Antibody Fv design against a Micromonospora thioredoxin family protein

Target sequence: MKLIRFTAAWCGPCKTLGPVLDAVAARHGVPVEVVDVDASPGLAERHNVRSVPTVVLLDGDRTVYMASGQGAVTGLSGALETP

Starting Fv, numbered sequentially along each chain: VH: DVQLQESGPSLVKPSQTLSLTCSVTGDSITDNPVSWIRKFPGNRLEYMGFVSTFRKEIYNPSLKSRISITRDTSKNQYYLDLNSVTTEDTATYYCANVNLDYWGQGTLVTVSA VL: DIVLTQSPATLSVTPGNSVSLSCRASQSVFDNLHWYQQKSHESPRLLIKYASELESGIPSRFSGSGSGTDFTLSINSVETEDFGMYFCQQSWFIPFTFGGGTKLEIK

Backbone model:
Amino acid sequence: MKLIRFTAAWCGPCKTLGPVLDAVAARHGVPVEVVDVDASPGLAERHNVRSVPTVVLLDGDRTVYMASGQGAVTGLSGALETP
Amino acid sequence: DVQLQESGPSLVKPSQTLSLTCSVTGDSITDNPVSWIRKFPGNRLEYMGFVSTFRKEIYNPSLKSRISITRDTSKNQYYLDLNSVTTEDTATYYCANVNLDYWGQGTLVTVSA
Amino acid sequence: DIVLTQSPATLSVTPGNSVSLSCRASQSVFDNLHWYQQKSHESPRLLIKYASELESGIPSRFSGSGSGTDFTLSINSVETEDFGMYFCQQSWFIPFTFGGGTKLEIK
């Protein structure tokens, strides 16, 4: 599995929440790709990203979890623990 | 190094549109949006807004009906238009990167009959 | 909009002494509070980002602390070049907002 974390230079919460989200993924052995939505708008569009920070958990090409903001901090651990 | 410079008229009449340009030189900021900020007489700073490649026009709600921020990536320029100005719009106008860690020198715009 | 209230409005200090400037947010901005210096006829200069991170090139006599709603900028052993305006700015809520400023002046 792989986590994509969407961020932006203008996103204050991304600086605060990003390390927390990355730490959650690391505890589960899941690699994280950090994507700036202004640098890669096509990738953000393909994953239907509407706001930042947003995480998308992929199993191959399949999205198994997606969440934004503080909701992602509370929900990502549960998503990684769910078969 | 990135340099930001504001340009435009220093005097605008009430009810007209204030139009300013921010020119960016040096290192590329094509993926790093430019913000507009103004400083009123009396040292009050107001964040005006930005526009990004992600197509998010983020404007201060107090200006939303009057403000437009656009860009021309081929000229590496950002534009501020503020419609229907009054004397209350007299301020020094700055452009800065969206994180506000580098700022232009600022340009004073006076709105006067 | 999030209101940032800075106090005092003016702070008079003799060079060599230390000072603390206060910024209070109307709602929690977590650590998304930044400090700027602006001298006469200059653009604002970032000093402290994310409450406590010193910006590259800023003298170590500047420090920031706080989280949530209450923040402090400290200047240890004020130098003559430090006189001017100081602003806090929050980046947790859109639109970003600034405090009303504190003027640091020579006593």

All structures and binding outcomes here are computed predictions, and nothing has been measured.

1. Heavy-chain arginine 55 to phenylalanine and light-chain asparagine 32 to phenylalanine greatly increase predicted affinity over the start. Arg55 has no steady contact, whereas Phe55 lies against target Trp10, Val37, Arg50, Ser51 and Val52, probably burying nonpolar surface. Light-chain Phe32 keeps contact with target Gly12 and trades a hydrogen bond to Thr16 for packing against Lys15. The pose also shifts, and neither mutation can be credited alone. Both are carried forward.

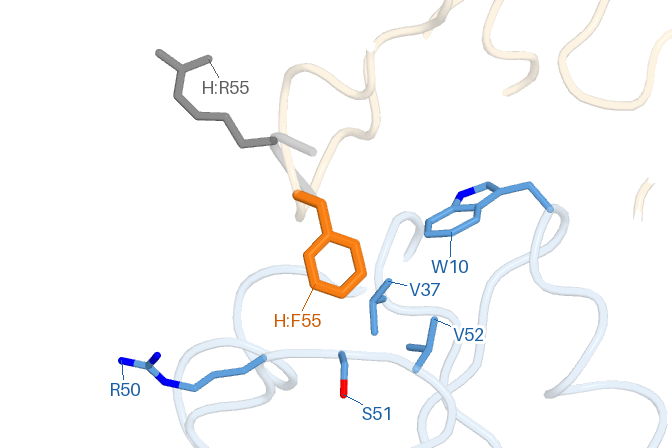
Heavy-chain arginine 55 (gray) to phenylalanine (orange), with target Trp10, Val37, Arg50, Ser51 and Val52 in blue. Dashes in these pictures mark polar contacts in a single prediction; some don't hold up in repeat predictions, and the text doesn't count them.

2. With heavy-chain phenylalanine 55 to asparagine and light-chain tyrosine 50 to tryptophan, the variant ranks far worse than the best design so far. No reliable pose emerges, so its contacts are unknown. Tyr50 only grazes target Lys15, which makes the loss of the well-packed Phe55 ring the likelier cause.

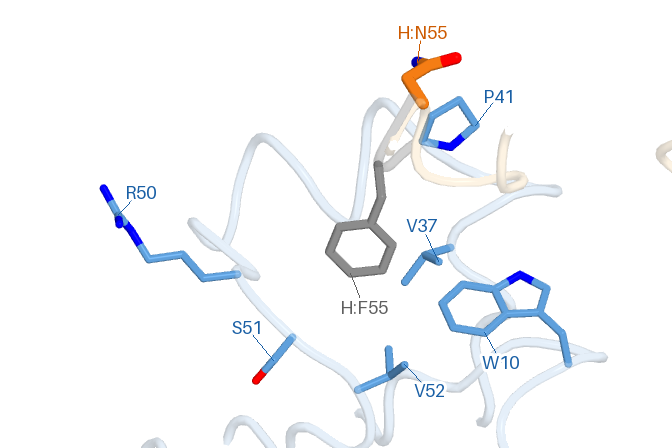
Heavy-chain phenylalanine 55 to asparagine, overlaid on the earlier pose, near target Trp10, Val37 and Arg50.

3. Heavy-chain serine 52 to valine, heavy-chain phenylalanine 54 to histidine and light-chain phenylalanine 32 to asparagine come out far behind in the prediction. Val52 touches target Trp10 but lacks the hydroxyl that bonds to Asp38. Phe54 nestles among target Val37, Pro41, Ala44, Glu45 and Val49, while the more polar histidine only brushes this pocket. Light-chain Asn32 regains its hydrogen bond to target Thr16, apparently too little compensation.

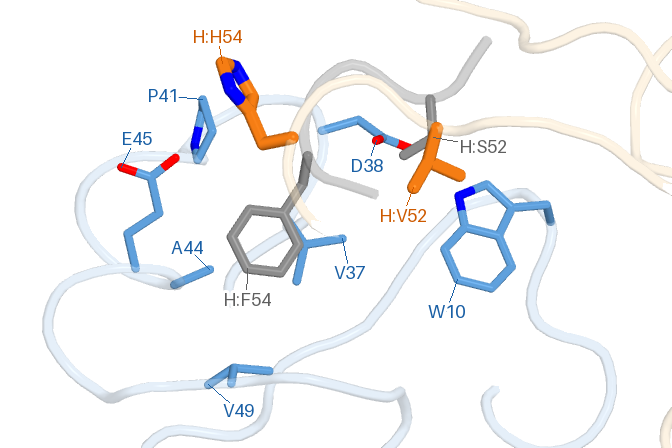
Heavy-chain phenylalanine 54 to histidine and serine 52 to valine, with target Trp10, Asp38, Pro41 and Glu45.

4. Heavy-chain phenylalanine 50 to tryptophan and threonine 53 to serine sharply decrease predicted affinity. Either ring at position 50 rests on target Trp10. Ser53 adds a hydrogen bond to the backbone of target Asp38 but loses Pro41. The missing methyl group or the bulkier ring may be responsible, though these small contact changes hardly explain so large a drop.

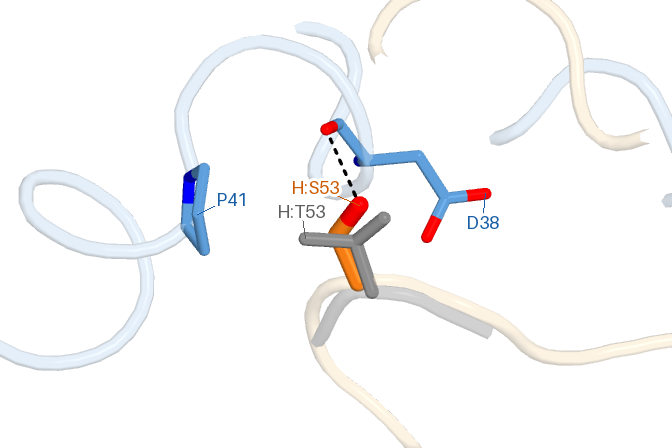
Heavy-chain threonine 53 to serine, beside target Asp38 and Pro41.

5. This trial combines heavy-chain phenylalanine 55 to lysine with light-chain phenylalanine 32 to histidine and tryptophan 92 to glutamine. It ranks far worse. The Fv adopts a different pose, in which Lys55 and His32 have no lasting contacts. Gln92 meets target Lys15, where Trp92 covers Gly12, Pro13 and Thr16. Swapping aromatic surface for polar groups probably removes anchors on both chains.

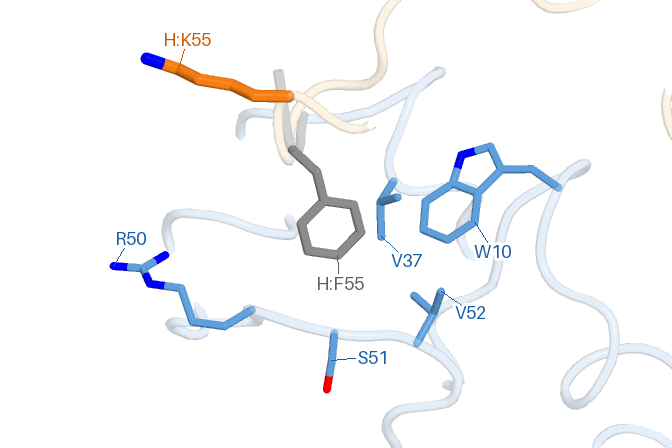
Heavy-chain phenylalanine 55 to lysine, with target Trp10, Val37, Arg50, Ser51 and Val52.

6. Heavy-chain isoleucine 58 to threonine and light-chain phenylalanine 32 to tryptophan leave the design far behind in the prediction. The smaller, more polar Thr58 gives up contact with target Trp10. Trp32 only skims target Pro13 instead of lying against Gly12 and Lys15, suggesting that the larger ring fits poorly.

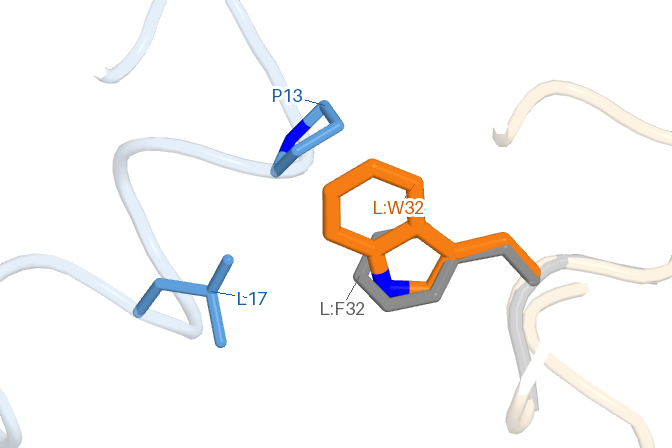
Light-chain phenylalanine 32 to tryptophan near target Pro13 and Leu17, with the old binder overlaid on the new pose.

7. The mutations are heavy-chain threonine 53 to valine, phenylalanine 54 to leucine and asparagine 99 to leucine. Predicted affinity decreases greatly. Leu54 still reaches target Val37, Ala44 and Glu45 but misses Pro41 and Val49, and the backbone hydrogen bonds from positions 53 and 54 to target Asp38 disappear. Leu99 replaces a hydrogen bond to target Ala9 with packing. The loop may seat less well without a ring at 54.

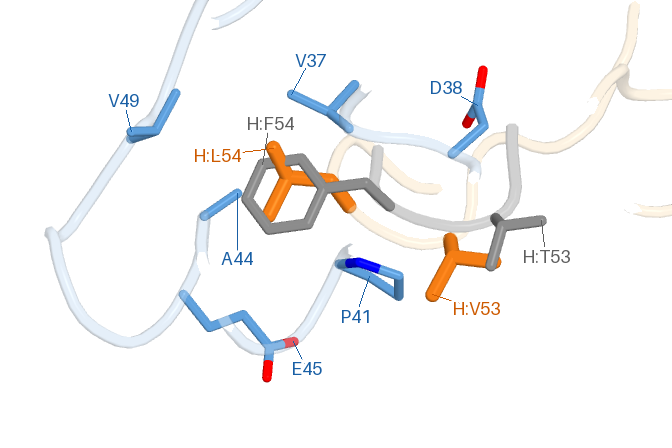
Heavy-chain phenylalanine 54 to leucine and threonine 53 to valine, with target Val37, Asp38, Pro41 and Val49.

8. A variant with heavy-chain serine 52 to threonine, heavy-chain isoleucine 58 to leucine and light-chain phenylalanine 32 to leucine ranks worse. Thr52 preserves the hydrogen bond to target Asp38, and Leu58 stays on target Trp10. Light-chain Leu32 touches target Pro13 in place of Lys15, while heavy-chain Asn99 loses its bond to target Ala9. The contacts single out no cause.

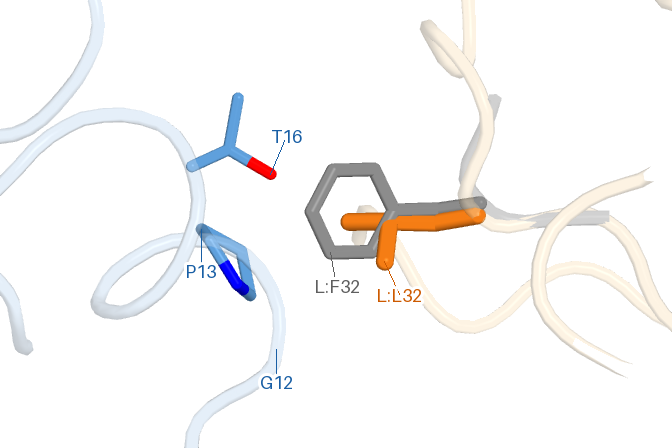
Light-chain phenylalanine 32 to leucine near target Gly12, Pro13 and Thr16, with the old binder overlaid on the new pose.

9. Heavy-chain threonine 53 to isoleucine joins light-chain tyrosine 50 to aspartate and isoleucine 94 to proline, and the result ranks far worse. Ile53 holds on to target Asp38 but loses Pro41, Asp50 makes no steady contact, and heavy-chain Asn99 no longer bonds to target Ala9. Pro94 actually gains packing against target Trp10, so the contacts explain the drop only partly.

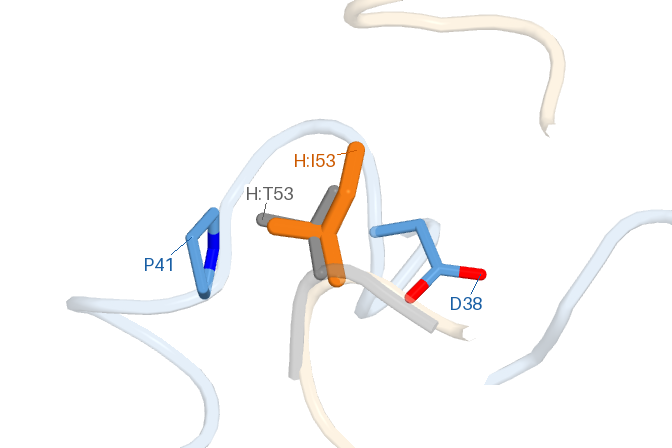
Heavy-chain threonine 53 to isoleucine, beside target Asp38 and Pro41.

10. Heavy-chain asparagine 99 to aspartate, with light-chain serine 91 to methionine and phenylalanine 93 to leucine, decreases predicted affinity. Asp99 loses the hydrogen bond to the backbone of target Ala9, and its charge may be awkward so near target Trp10. The light-chain contacts change little: Met91 remains marginal, and Leu93 still meets target Pro13.

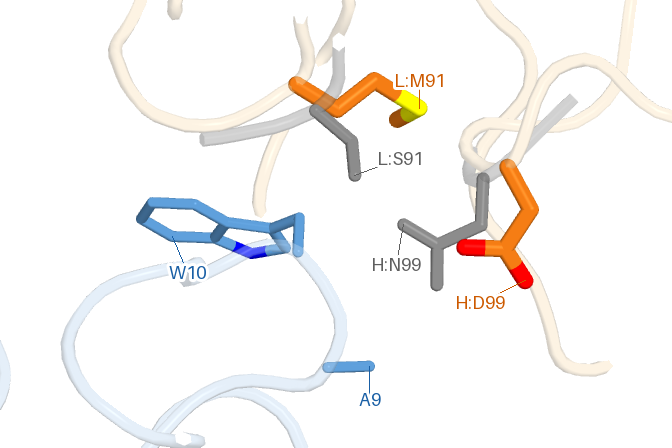
Heavy-chain asparagine 99 to aspartate and light-chain serine 91 to methionine, with target Ala9 and Trp10.

11. Light-chain tryptophan 92 to aspartate and phenylalanine 93 to tyrosine come out far behind in the prediction. Trp92 spreads across the target helix at Gly12, Pro13 and Thr16, whereas Asp92 scarcely reaches Pro13. Tyr93 also loses contact with that proline. A short, charged side chain is probably a poor cover for this largely nonpolar patch.

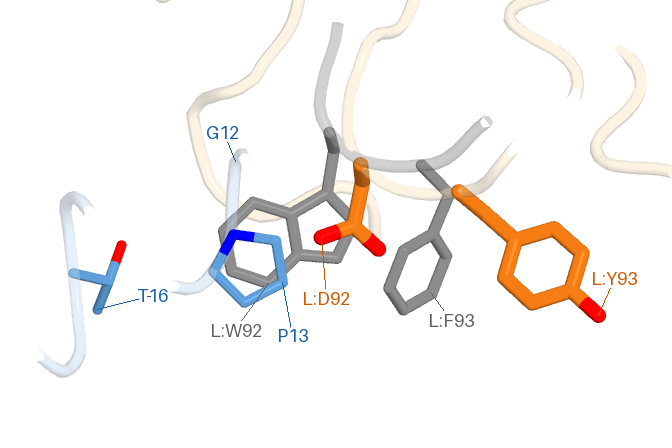
Light-chain tryptophan 92 to aspartate and phenylalanine 93 to tyrosine, with target Gly12, Pro13 and Thr16.

12. With heavy-chain phenylalanine 50 to isoleucine, plus light-chain tyrosine 50 to tryptophan and tryptophan 92 to tyrosine, the design ranks worse. Tyr92 covers the same helix residues and adds a hydrogen bond to target Thr16, and heavy-chain Ile50 still touches target Trp10. Light-chain Trp50 finds no steady partner, and heavy-chain Asn99 loses its bond to target Ala9. These mixed changes leave the cause unclear.

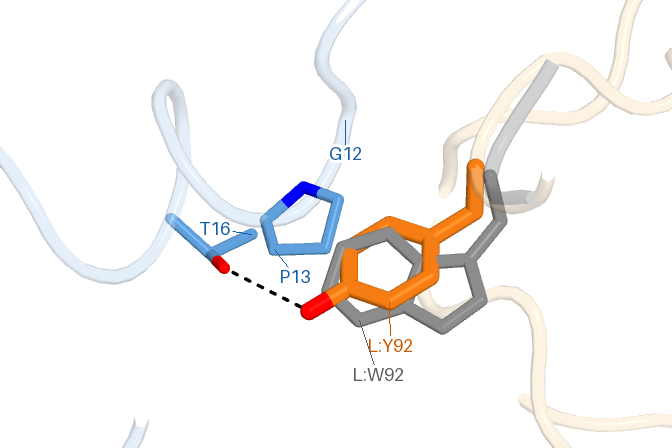
Light-chain tryptophan 92 to tyrosine, with target Gly12, Pro13 and Thr16.

13. Heavy-chain serine 52 to lysine and isoleucine 58 to leucine bring a large decrease in predicted affinity. The pose is too uncertain to assign contacts. Since Leu58 can still pack against target Trp10 in trial 8, suspicion falls on lysine, which may be too long for the spot where serine bonds to target Asp38, despite its complementary charge.

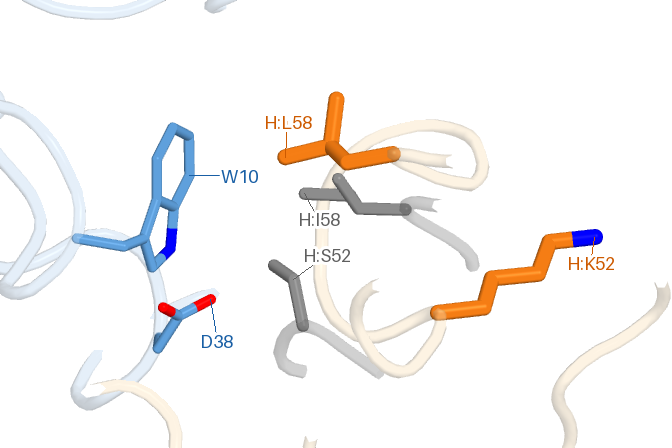
Heavy-chain isoleucine 58 to leucine and serine 52 to lysine, with target Trp10 and Asp38.

14. Heavy-chain serine 52 to threonine, phenylalanine 54 to tyrosine and phenylalanine 55 to isoleucine together rank far worse. The prediction gives no dependable pose. Isoleucine may be unable to reproduce the flat ring's packing against target Trp10 and its neighbors, but this trial cannot separate the mutations.

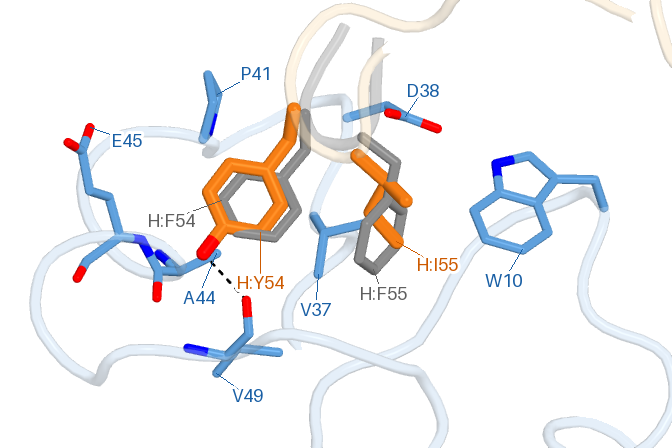
Heavy-chain phenylalanine 54 to tyrosine and phenylalanine 55 to isoleucine, with target Trp10, Val37, Ala44 and Val49.

15. Heavy-chain threonine 53 to valine, phenylalanine 54 to tyrosine and asparagine 99 to leucine come out ahead in the prediction, and all are carried forward. Tyr54 keeps the ring's contacts and adds hydrogen bonds to the backbone of target Ala44 and Val49. Val53 preserves threonine's contacts, and Leu99 exchanges the bond to target Ala9 for packing against Trp10. Trial 7 differs only at position 54, so tyrosine is strongly favored over leucine there, although its advantage over phenylalanine is not isolated.

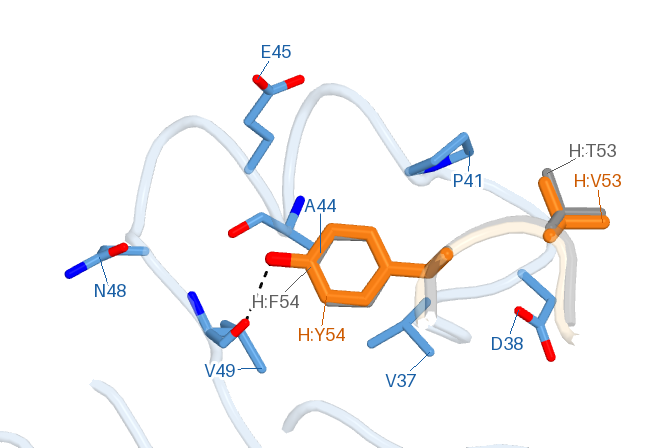
Heavy-chain phenylalanine 54 to tyrosine and threonine 53 to valine, with target Asp38, Pro41, Ala44 and Val49.

16. Heavy-chain isoleucine 29 to valine, heavy-chain tyrosine 54 to arginine and light-chain phenylalanine 30 to tyrosine rank far worse than the best design so far, now that of trial 15. Arg54 retains a hydrogen bond to target Val49 but loses the one to Ala44, along with packing against Pro41 and Val49. Neither Val29 nor Tyr30 has a steady contact, so a less well filled pocket is the likeliest explanation.

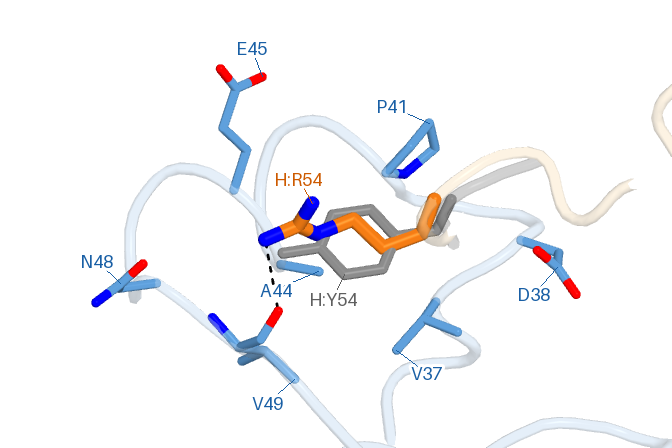
Heavy-chain tyrosine 54 to arginine, with target Val37, Pro41, Ala44, Glu45 and Val49.

17. After heavy-chain valine 53 to serine, heavy-chain tyrosine 54 to phenylalanine and light-chain phenylalanine 30 to tyrosine, predicted affinity decreases. Phe54 fills the pocket but lacks the hydroxyl that bonds to target Ala44 and Val49. Ser53 again gains a bond to target Asp38 while losing Pro41, and Tyr30 drops a faint contact with target Thr16. Both heavy-chain changes plausibly contribute.

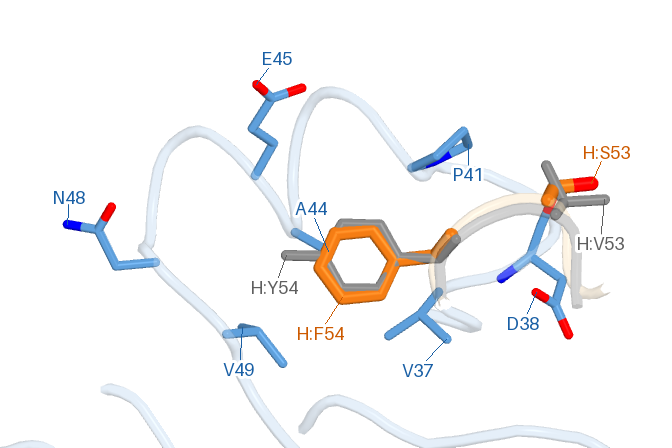
Heavy-chain tyrosine 54 to phenylalanine and valine 53 to serine, with target Asp38, Pro41, Ala44 and Val49.

18. Heavy-chain valine 34 to tryptophan and light-chain glutamate 55 to valine leave predicted affinity essentially unchanged. Neither position engages the target steadily before or after, which probably explains the result. The mutations are not kept.

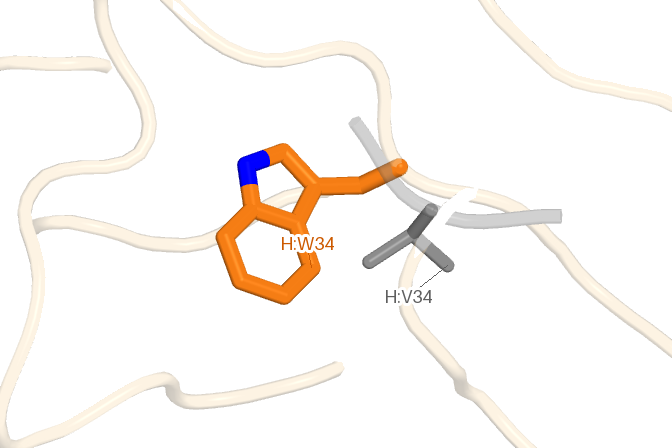
Heavy-chain valine 34 to tryptophan, with no target residue near enough to draw.

The best design overall comes from trial 15 and ranks far better than the start, with a confidently predicted interface. It carries heavy-chain Val53, Tyr54, Phe55 and Leu99, and light-chain Phe32.

Final Fv: VH: DVQLQESGPSLVKPSQTLSLTCSVTGDSITDNPVSWIRKFPGNRLEYMGFVSVYFKEIYNPSLKSRISITRDTSKNQYYLDLNSVTTEDTATYYCANVLLDYWGQGTLVTVSA VL: DIVLTQSPATLSVTPGNSVSLSCRASQSVFDFLHWYQQKSHESPRLLIKYASELESGIPSRFSGSGSGTDFTLSINSVETEDFGMYFCQQSWFIPFTFGGGTKLEIK

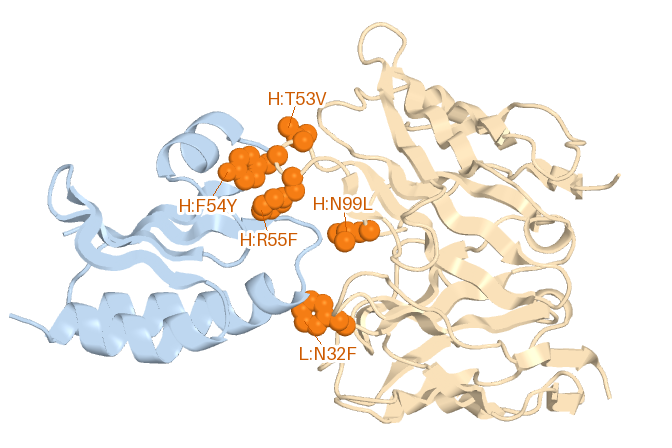
The final complex, with the target pale blue, the binder pale orange and side chains that differ from the start as orange spheres.

Against this target, the predictions favor an interface built around heavy-chain positions 52 to 55. Position 52 suits a small hydroxyl side chain that bonds to target Asp38, and 53 suits valine or threonine against target Pro41. Tyrosine at 54 fills the pocket and bonds to the backbone of target Ala44 and Val49. Phenylalanine at 55 helps enclose target Trp10, together with the nonpolar heavy-chain Phe50, Ile58, Val98 and Leu99. On the light chain, the predictions favor Phe32, Trp92 and Phe93 over the target helix from Gly12 to Thr16.

Because the mutations come in groups, what to avoid is largely inferred. The predictions disfavor lysine at heavy-chain 52, leucine, histidine or arginine at 54, and loss of the ring at 55. They also disfavor polar or oversized side chains at light-chain 32, and glutamine or aspartate at light-chain 92. An added hydrogen bond appears useful only when the existing packing survives.